Target: quinol monooxygenase YgiN, from a member of the Thermoactinomycetaceae. Sequence: MNTHFGMYVKFTSHKGKRDLLVKELLTAAKNLQSIEGCLLYIINSSSSDENTVWVTEVWESPEAHKASLLLEESKAAIERAKNLIISVESIELSTIGGKGL
Binder: a nanobody, numbered sequentially along the chain. Starting sequence: EVQLVESGGGLVQPGGSLRLSCAASGFTFRLYAMAWFRQAPGKEREFVAESKTPRRIKYGASVVGRFTMSRDDSKNTVYLQMNSLRAEDTAVYYCAAGEIGGDSNDPDYWGQGTLVTVSS
Every structure and every effect described here is the expectation of a structure prediction model, not a measurement, and real binding may differ.

## Trial 1: Lys58Asn

Position 58 of the binder lies in CDR2, the second of the nanobody's three variable loops. In the starting design, Lys58 rests against Ser87 and Glu89, two residues on a strand of the target. The edit Lys58Asn puts a shorter, uncharged side chain there.

Given Lys58Asn, the variant is expected to fall short of the best design so far in binding the target, so Lys58 stays. The model does not settle on a reliable placement for the altered complex, so no new contacts can be described. A likely reason is that asparagine lacks the positive charge that suits a neighbor like Glu89.

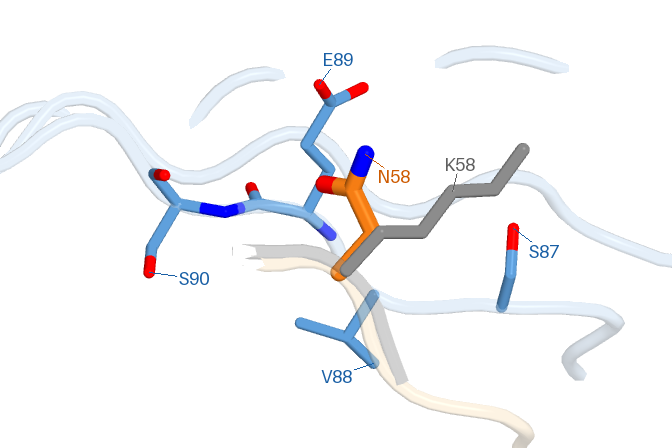
Close-up of Lys58Asn, with the variant laid onto the earlier design's pose: old side chain gray, new one orange, and target residues Ser87, Val88, Glu89 and Ser90 blue. Here and below, any dashes link polar atoms that lie close in one sampled model; the description keeps to bonds found in a majority of the models.

## Trial 2: Lys58Ser

The same lysine, still in contact with the target's Ser87 and Glu89, is now exchanged for serine. The edit Lys58Ser leaves a small polar side chain in place of a long charged one.

The verdict on this variant is predicted to be destabilizing for binding, and the best design so far is unchanged. Again the modelled complex is too uncertain for its contacts to be read. Serine is both short and neutral, so it probably offers Glu89 much less than lysine does.

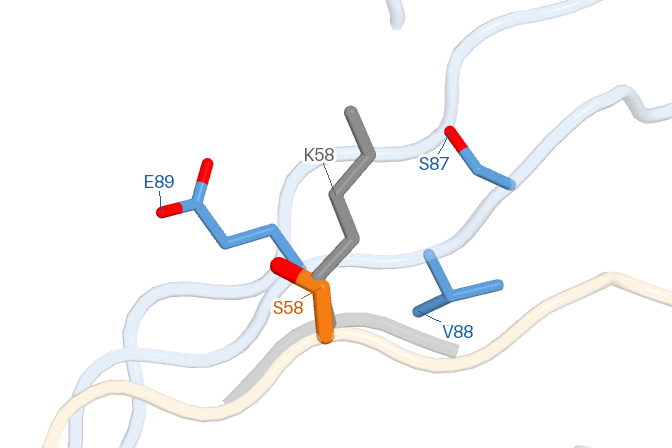
Close-up of Lys58Ser beside target residues Ser87, Val88 and Glu89.

## Trial 3: Tyr59Asn

Tyr59 is the next residue along CDR2. Its backbone hydrogen-bonds with the backbone of the target's Val88. The edit Tyr59Asn leaves that backbone in the chain but trades a large aromatic side chain for a small polar one.

Tyr59Asn against the target is predicted to be unfavorable, and Tyr59 is kept. The model gives no dependable position for Asn59, so the fate of the hydrogen bond is unknown. One plausible reading is that the aromatic bulk of tyrosine helps this stretch of the binder, and that asparagine cannot replace it.

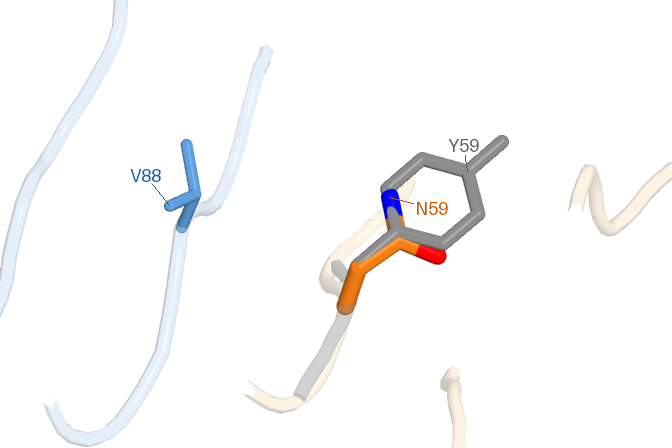
Close-up of Tyr59Asn beside target residue Val88.

## Trial 4: Arg56Lys and Tyr59Met

Two edits are made together. Arg56, also in CDR2, forms a salt bridge with the target's Glu89 and lies against Ile91; Arg56Lys keeps its positive charge. Tyr59, bonded through its backbone to Val88, becomes a flexible, non-aromatic residue in Tyr59Met.

A note on Arg56Lys with Tyr59Met: the pair is predicted to weaken affinity for the target, and neither edit is carried forward. No trustworthy contacts emerge for either new residue. Since lysine preserves the charge at 56, the loss of an aromatic ring at 59 may matter here, but the trial does not separate the two edits.

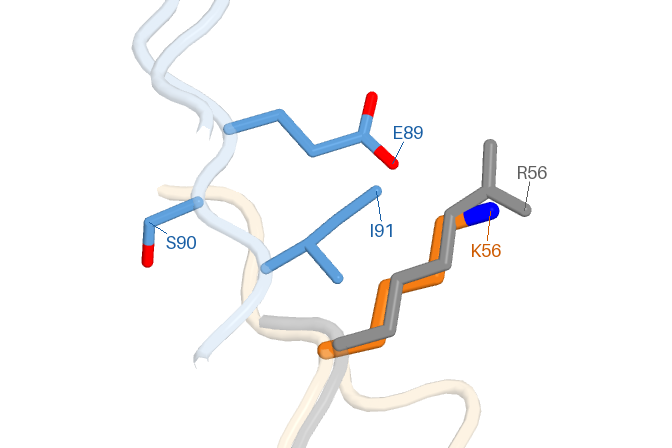
Close-up of Arg56Lys beside target residues Glu89, Ser90 and Ile91.

## Trial 5: Arg56Gly and Tyr59Met

Tyr59Met returns, this time with Arg56Gly. The starting contacts are the same: Arg56 with Glu89 and Ile91, and the backbone of Tyr59 with that of Val88. Glycine has no side chain at all, so nothing at 56 can reach out to the target as arginine does.

Arg56Gly plus Tyr59Met is predicted to weaken binding compared with the best design so far, which keeps both original residues. The modelled pose is once more too unsure to show what replaces the old contacts. Losing the charged partner of Glu89 probably contributes, though the share owed to each edit remains unknown.

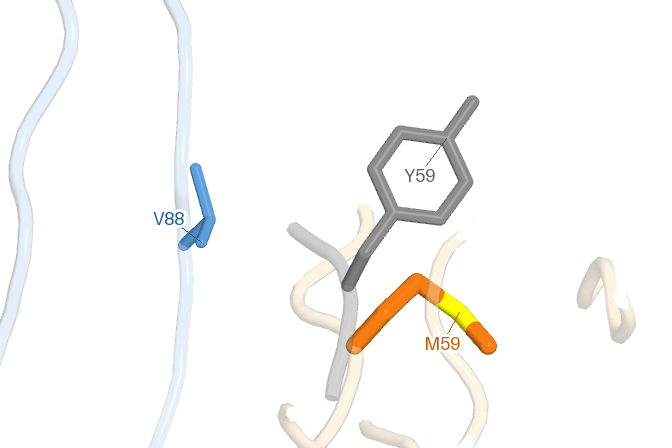
Close-up of Tyr59Met beside target residue Val88.

## Trial 6: Ile57Asp

Ile57 sits in the middle of the CDR2 stretch, where its backbone hydrogen-bonds with the backbone of the target's Ser90. The edit Ile57Asp replaces a greasy side chain with a negatively charged one.

Given Ile57Asp, the variant is expected to fall short of the best design so far in binding the target, and Ile57 remains. The prediction offers no firm contacts for Asp57. The neighboring strand of the target carries Glu89 and Glu92, so an added negative charge is likely to be unwelcome.

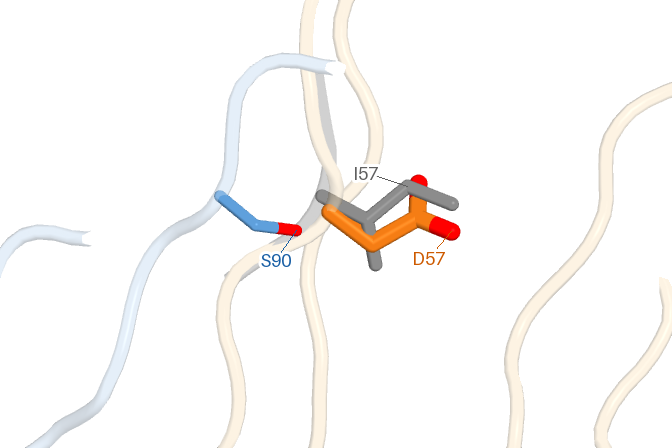
Close-up of Ile57Asp, with the variant laid onto the earlier design's pose, beside target residue Ser90.

## Trial 7: Ile57Trp

The same isoleucine, with its backbone bond to Ser90, is now exchanged for the largest aromatic residue in the edit Ile57Trp.

The verdict on this variant is predicted to be neutral for binding: it does about as well as the best design so far, which stays as it was. Trp57 retains the backbone hydrogen bond with Ser90 and also comes to lie against the target's Glu92. That extra contact brings no expected gain, perhaps because an acidic side chain is a modest partner for a mostly nonpolar ring.

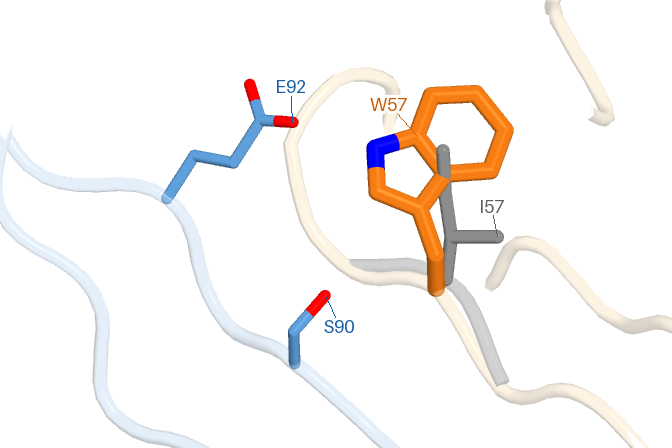
Close-up of Ile57Trp beside target residues Ser90 and Glu92.

## Trial 8: Arg55Phe

Arg55 opens the CDR2 stretch that meets the target. Its backbone hydrogen-bonds with the backbone of Glu92, and its side chain lies against the same residue. The edit Arg55Phe removes a positive charge and brings in an aromatic ring.

Arg55Phe against the target is predicted to be strongly favorable, a large step up. Phe55 is carried forward in the new best design so far. Both contacts with Glu92 persist, while the binder's Glu50 now comes near the target's Glu89, a pairing of like charges that should not help. The listed contacts therefore do not explain the size of the gain; a more rigid, aromatic side chain at 55 may be part of it.

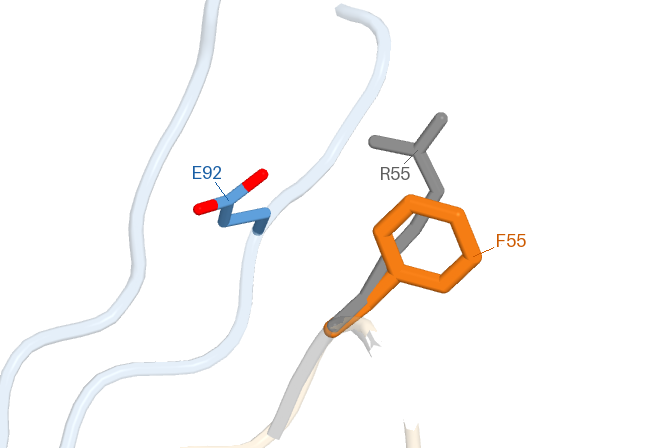
Close-up of Arg55Phe beside target residue Glu92.

## Trial 9: Phe55Leu and Tyr59Phe

Phe55, touching Glu92 through both backbone and side chain, becomes leucine in Phe55Leu. At the same time Tyr59Phe strips the hydroxyl from the residue whose backbone bonds with Val88.

A note on Phe55Leu with Tyr59Phe: together they are predicted to weaken affinity for the target, so Phe55 and Tyr59 stay. Every contact described for the two old residues is still present with the new ones, so contacts alone do not account for the drop. Leucine's lack of an aromatic ring is one possible cause, but the edits are not tested apart here.

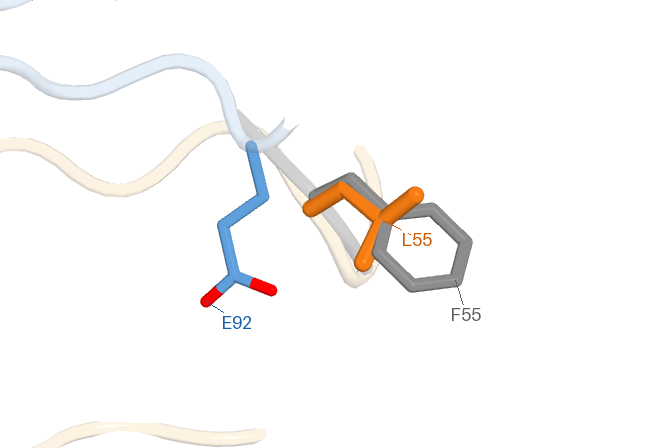
Close-up of Phe55Leu beside target residue Glu92.

## Trial 10: Lys58Arg

Lys58 still rests against the target's Ser87 and Glu89. The edit Lys58Arg keeps the positive charge and the length, but ends the side chain in a bulkier group.

Lys58Arg is predicted to weaken binding by a large margin, and lysine is retained. Arg58 touches the same two target residues, so the contacts do not reveal the cause. Charge is evidently not the whole requirement in the model; the larger head group of arginine may suit this spot poorly.

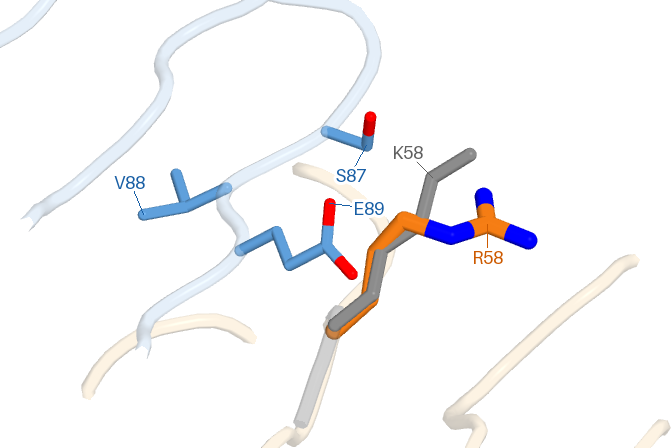
Close-up of Lys58Arg beside target residues Ser87, Val88 and Glu89.

## Trial 11: Ile57Thr and Tyr59Phe

Ile57 and Tyr59 hold the target through backbone hydrogen bonds, with Ser90 and Val88 respectively. Ile57Thr introduces a smaller, partly polar side chain, and Tyr59Phe keeps the ring while dropping the hydroxyl.

Given Ile57Thr with Tyr59Phe, the variant is expected to surpass the best design so far in binding the target. Both edits are carried forward, alongside Phe55. The two backbone bonds remain. Elsewhere the changes look slightly adverse: the binder's Arg66 comes near the target's Lys82, a like charge, and Arg56 no longer lies against Glu89, though their salt bridge survives. The contacts thus leave the gain unexplained, and it belongs to the pair rather than to either edit.

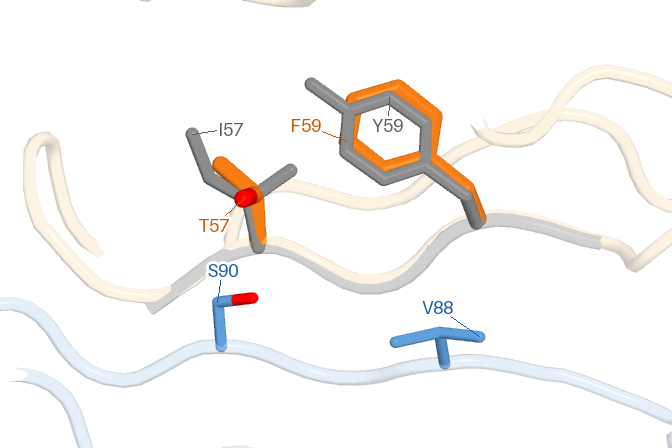
Close-up of Ile57Thr and Tyr59Phe beside target residues Val88 and Ser90.

## Trial 12: Arg56Phe

Arg56 makes its salt bridge with the target's Glu89 and rests on Ile91. The edit Arg56Phe gives up the charge for an aromatic ring.

The verdict on this variant is predicted to be destabilizing for binding, and Arg56 stays. Phe56 still lies against Ile91 but has no link to Glu89. The binder's Lys52 also loses a salt bridge with Glu89, while the unfavorable approach of Glu50 to that residue disappears. The likeliest reason is that a nonpolar ring cannot satisfy the charge on Glu89.

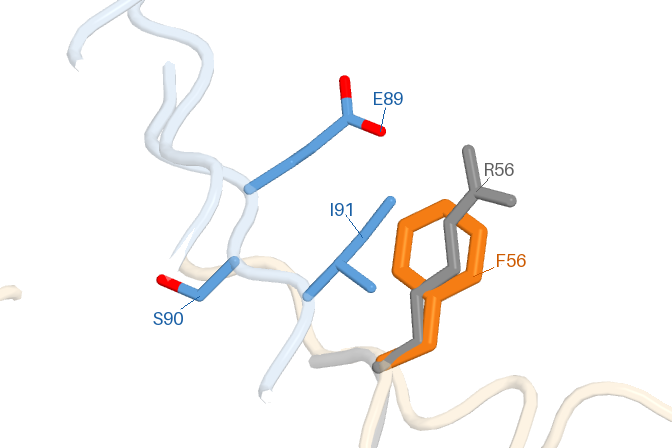
Close-up of Arg56Phe beside target residues Glu89, Ser90 and Ile91.

## Trial 13: Lys58Asn and Phe59Gln

Lys58, in contact with Ser87 and Glu89, becomes asparagine in Lys58Asn. Phe59, joined by its backbone to Val88, becomes a polar, non-aromatic residue in Phe59Gln.

Lys58Asn with Phe59Gln against the target is predicted to be highly unfavorable, and neither edit is kept. The model cannot place the new residues with any assurance. Together the edits remove a positive charge and an aromatic ring, and both losses may count.

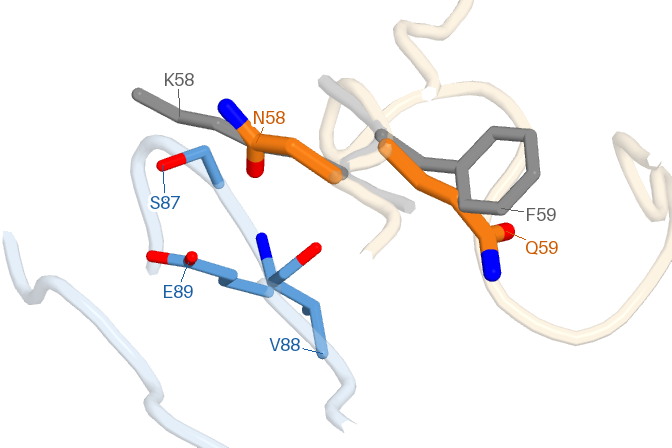
Close-up of Lys58Asn and Phe59Gln beside target residues Ser87, Val88 and Glu89.

## Trial 14: Phe55Ile and Arg56Asn

Phe55Ile replaces the ring that lies against Glu92 with a branched aliphatic side chain. Arg56Asn replaces the residue that is salt-bridged to Glu89 and rests on Ile91 with a short, neutral, polar one.

A note on Phe55Ile with Arg56Asn: the pair is predicted to leave affinity for the target about as it is, so the best design so far does not change. Ile55 keeps both contacts with Glu92, and Asn56 stays against Ile91 without the salt bridge. Why that loss costs nothing is unclear from the contacts; one edit may offset the other.

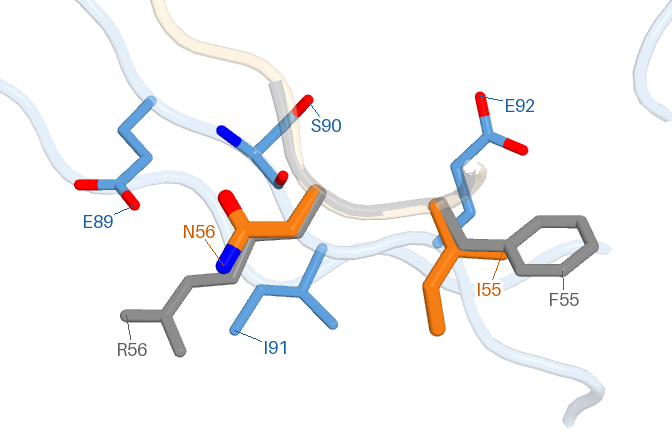
Close-up of Phe55Ile and Arg56Asn beside target residues Glu89, Ser90, Ile91 and Glu92.

## Trial 15: Arg56Met and Phe59Gly

Arg56Met puts a flexible, uncharged side chain where arginine pairs with Glu89 and touches Ile91. Phe59Gly removes the side chain of the residue whose backbone bonds with Val88.

Arg56Met plus Phe59Gly is predicted to weaken binding greatly, and both old residues are retained. Met56 still meets Ile91, Gly59 keeps its backbone bond, and Thr57 even gains a hydrogen bond to Ser90. Against this, the salt bridges from Arg56 and Lys52 to Glu89 are gone, as are two like-charge approaches, Glu50 to Glu89 and Arg66 to Lys82. Poorer charge pairing at Glu89 is a likely factor, with the missing ring at 59 a possible second.

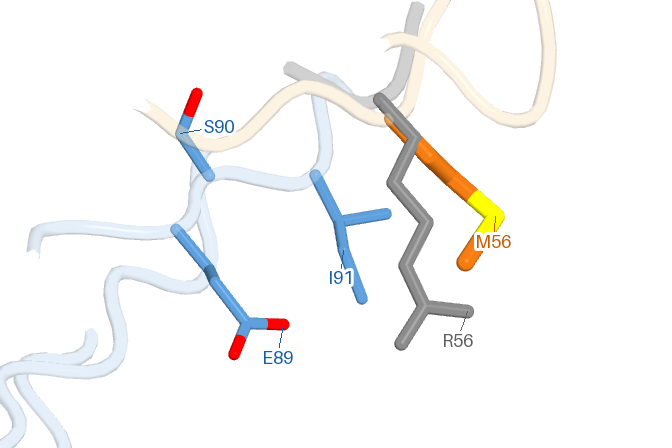
Close-up of Arg56Met beside target residues Glu89, Ser90 and Ile91.

## Trial 16: Lys58His and Phe59Tyr

Lys58His swaps the lysine beside Ser87 and Glu89 for a shorter ring that is mostly uncharged at neutral pH. Phe59Tyr restores the hydroxyl at the position bonded through its backbone to Val88.

Given Lys58His with Phe59Tyr, the variant is expected to fall far short of the best design so far in binding the target, which keeps Lys58 and Phe59. No reliable contacts can be read for the new pair. Weaker positive charge near Glu89 may be responsible, but the edits are not separated.

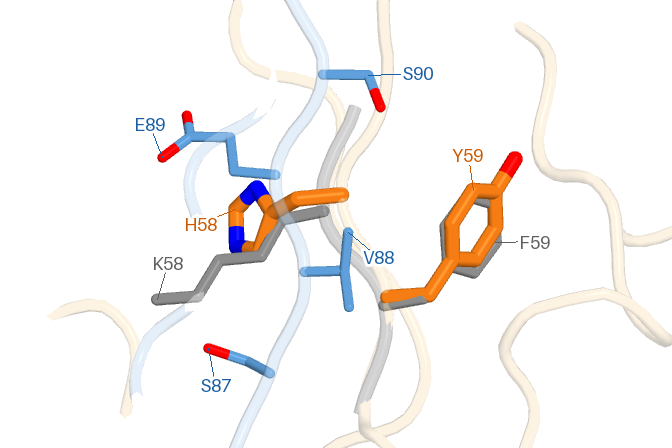
Close-up of Lys58His and Phe59Tyr, with the variant laid onto the earlier design's pose, beside target residues Ser87, Val88, Glu89 and Ser90.

## Trial 17: Arg56His

Arg56, with its salt bridge to Glu89 and its contact with Ile91, is edited alone. Arg56His brings in a smaller aromatic side chain that can still hydrogen-bond.

The verdict on this variant is predicted to be stabilizing for binding, and His56 joins the new best design so far. His56 hydrogen-bonds to Glu89 and lies against it, while the contact with Ile91 and the salt bridge between Lys52 and Glu89 are lost. Histidine perhaps succeeds because it stays polar enough to answer Glu89, as phenylalanine cannot.

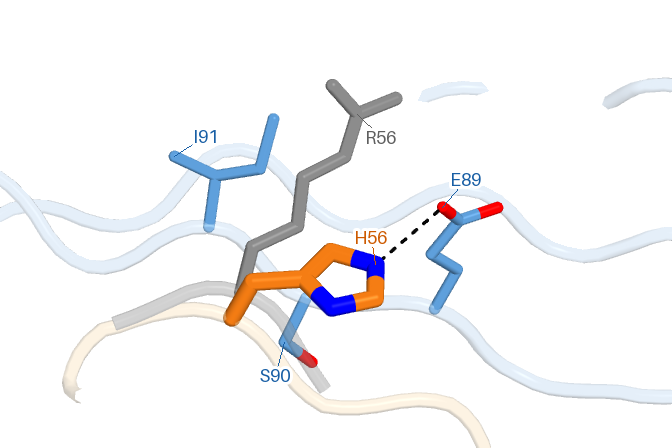
Close-up of Arg56His beside target residues Glu89, Ser90 and Ile91.

## The overall best design

The best design overall is the one from trial 17, which carries Arg55Phe, Arg56His, Ile57Thr and Tyr59Phe and is predicted to bind far better than the start: EVQLVESGGGLVQPGGSLRLSCAASGFTFRLYAMAWFRQAPGKEREFVAESKTPFHTKFGASVVGRFTMSRDDSKNTVYLQMNSLRAEDTAVYYCAAGEIGGDSNDPDYWGQGTLVTVSS

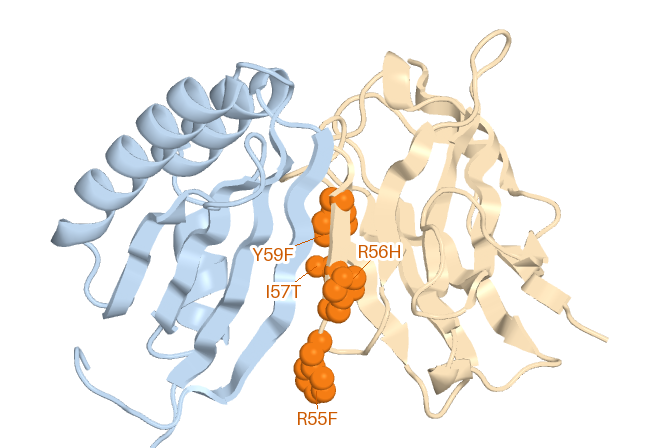
The whole final complex, with the target pale blue, the binder pale orange, and the side chains that differ from the start shown as orange spheres.

## What this target wants from a binder

The predictions favor a CDR2 stretch that runs along the target's strand from Ile86 to Glu92, with the backbones of residues 55, 57 and 59 bonded to those of Glu92, Ser90 and Val88. Framework residue Ala61 extends the pattern to Ile86, while Val64 touches Val88 and Arg86 pairs with Glu79; none of these three is varied.

Position 55 favors phenylalanine over arginine, the clearest single gain. Leucine and isoleucine appear only in pairs, one worse and one even, so the need for a ring is likely rather than proven.

Position 56 wants a side chain that can answer Glu89. Histidine is favored over arginine, and phenylalanine alone is worse. Asparagine, tested with a second edit, breaks even, so the rule is not strict.

Position 57 works mainly through its backbone. It tolerates tryptophan and does not favor aspartate; threonine does well, but only alongside Phe59.

Position 58 is the most exacting: lysine is favored, and asparagine, serine and even arginine each do worse alone.

Position 59 appears to favor an aromatic residue. Asparagine alone is worse than tyrosine, and phenylalanine belongs to the best design, though its own share is unknown.

What to avoid, then, is added negative charge facing Glu89 and Glu92, a purely nonpolar residue at 56, and any replacement of Lys58 tried here. A preserved contact is no guarantee either: Arg58 keeps its neighbors and is still expected to bind far less well.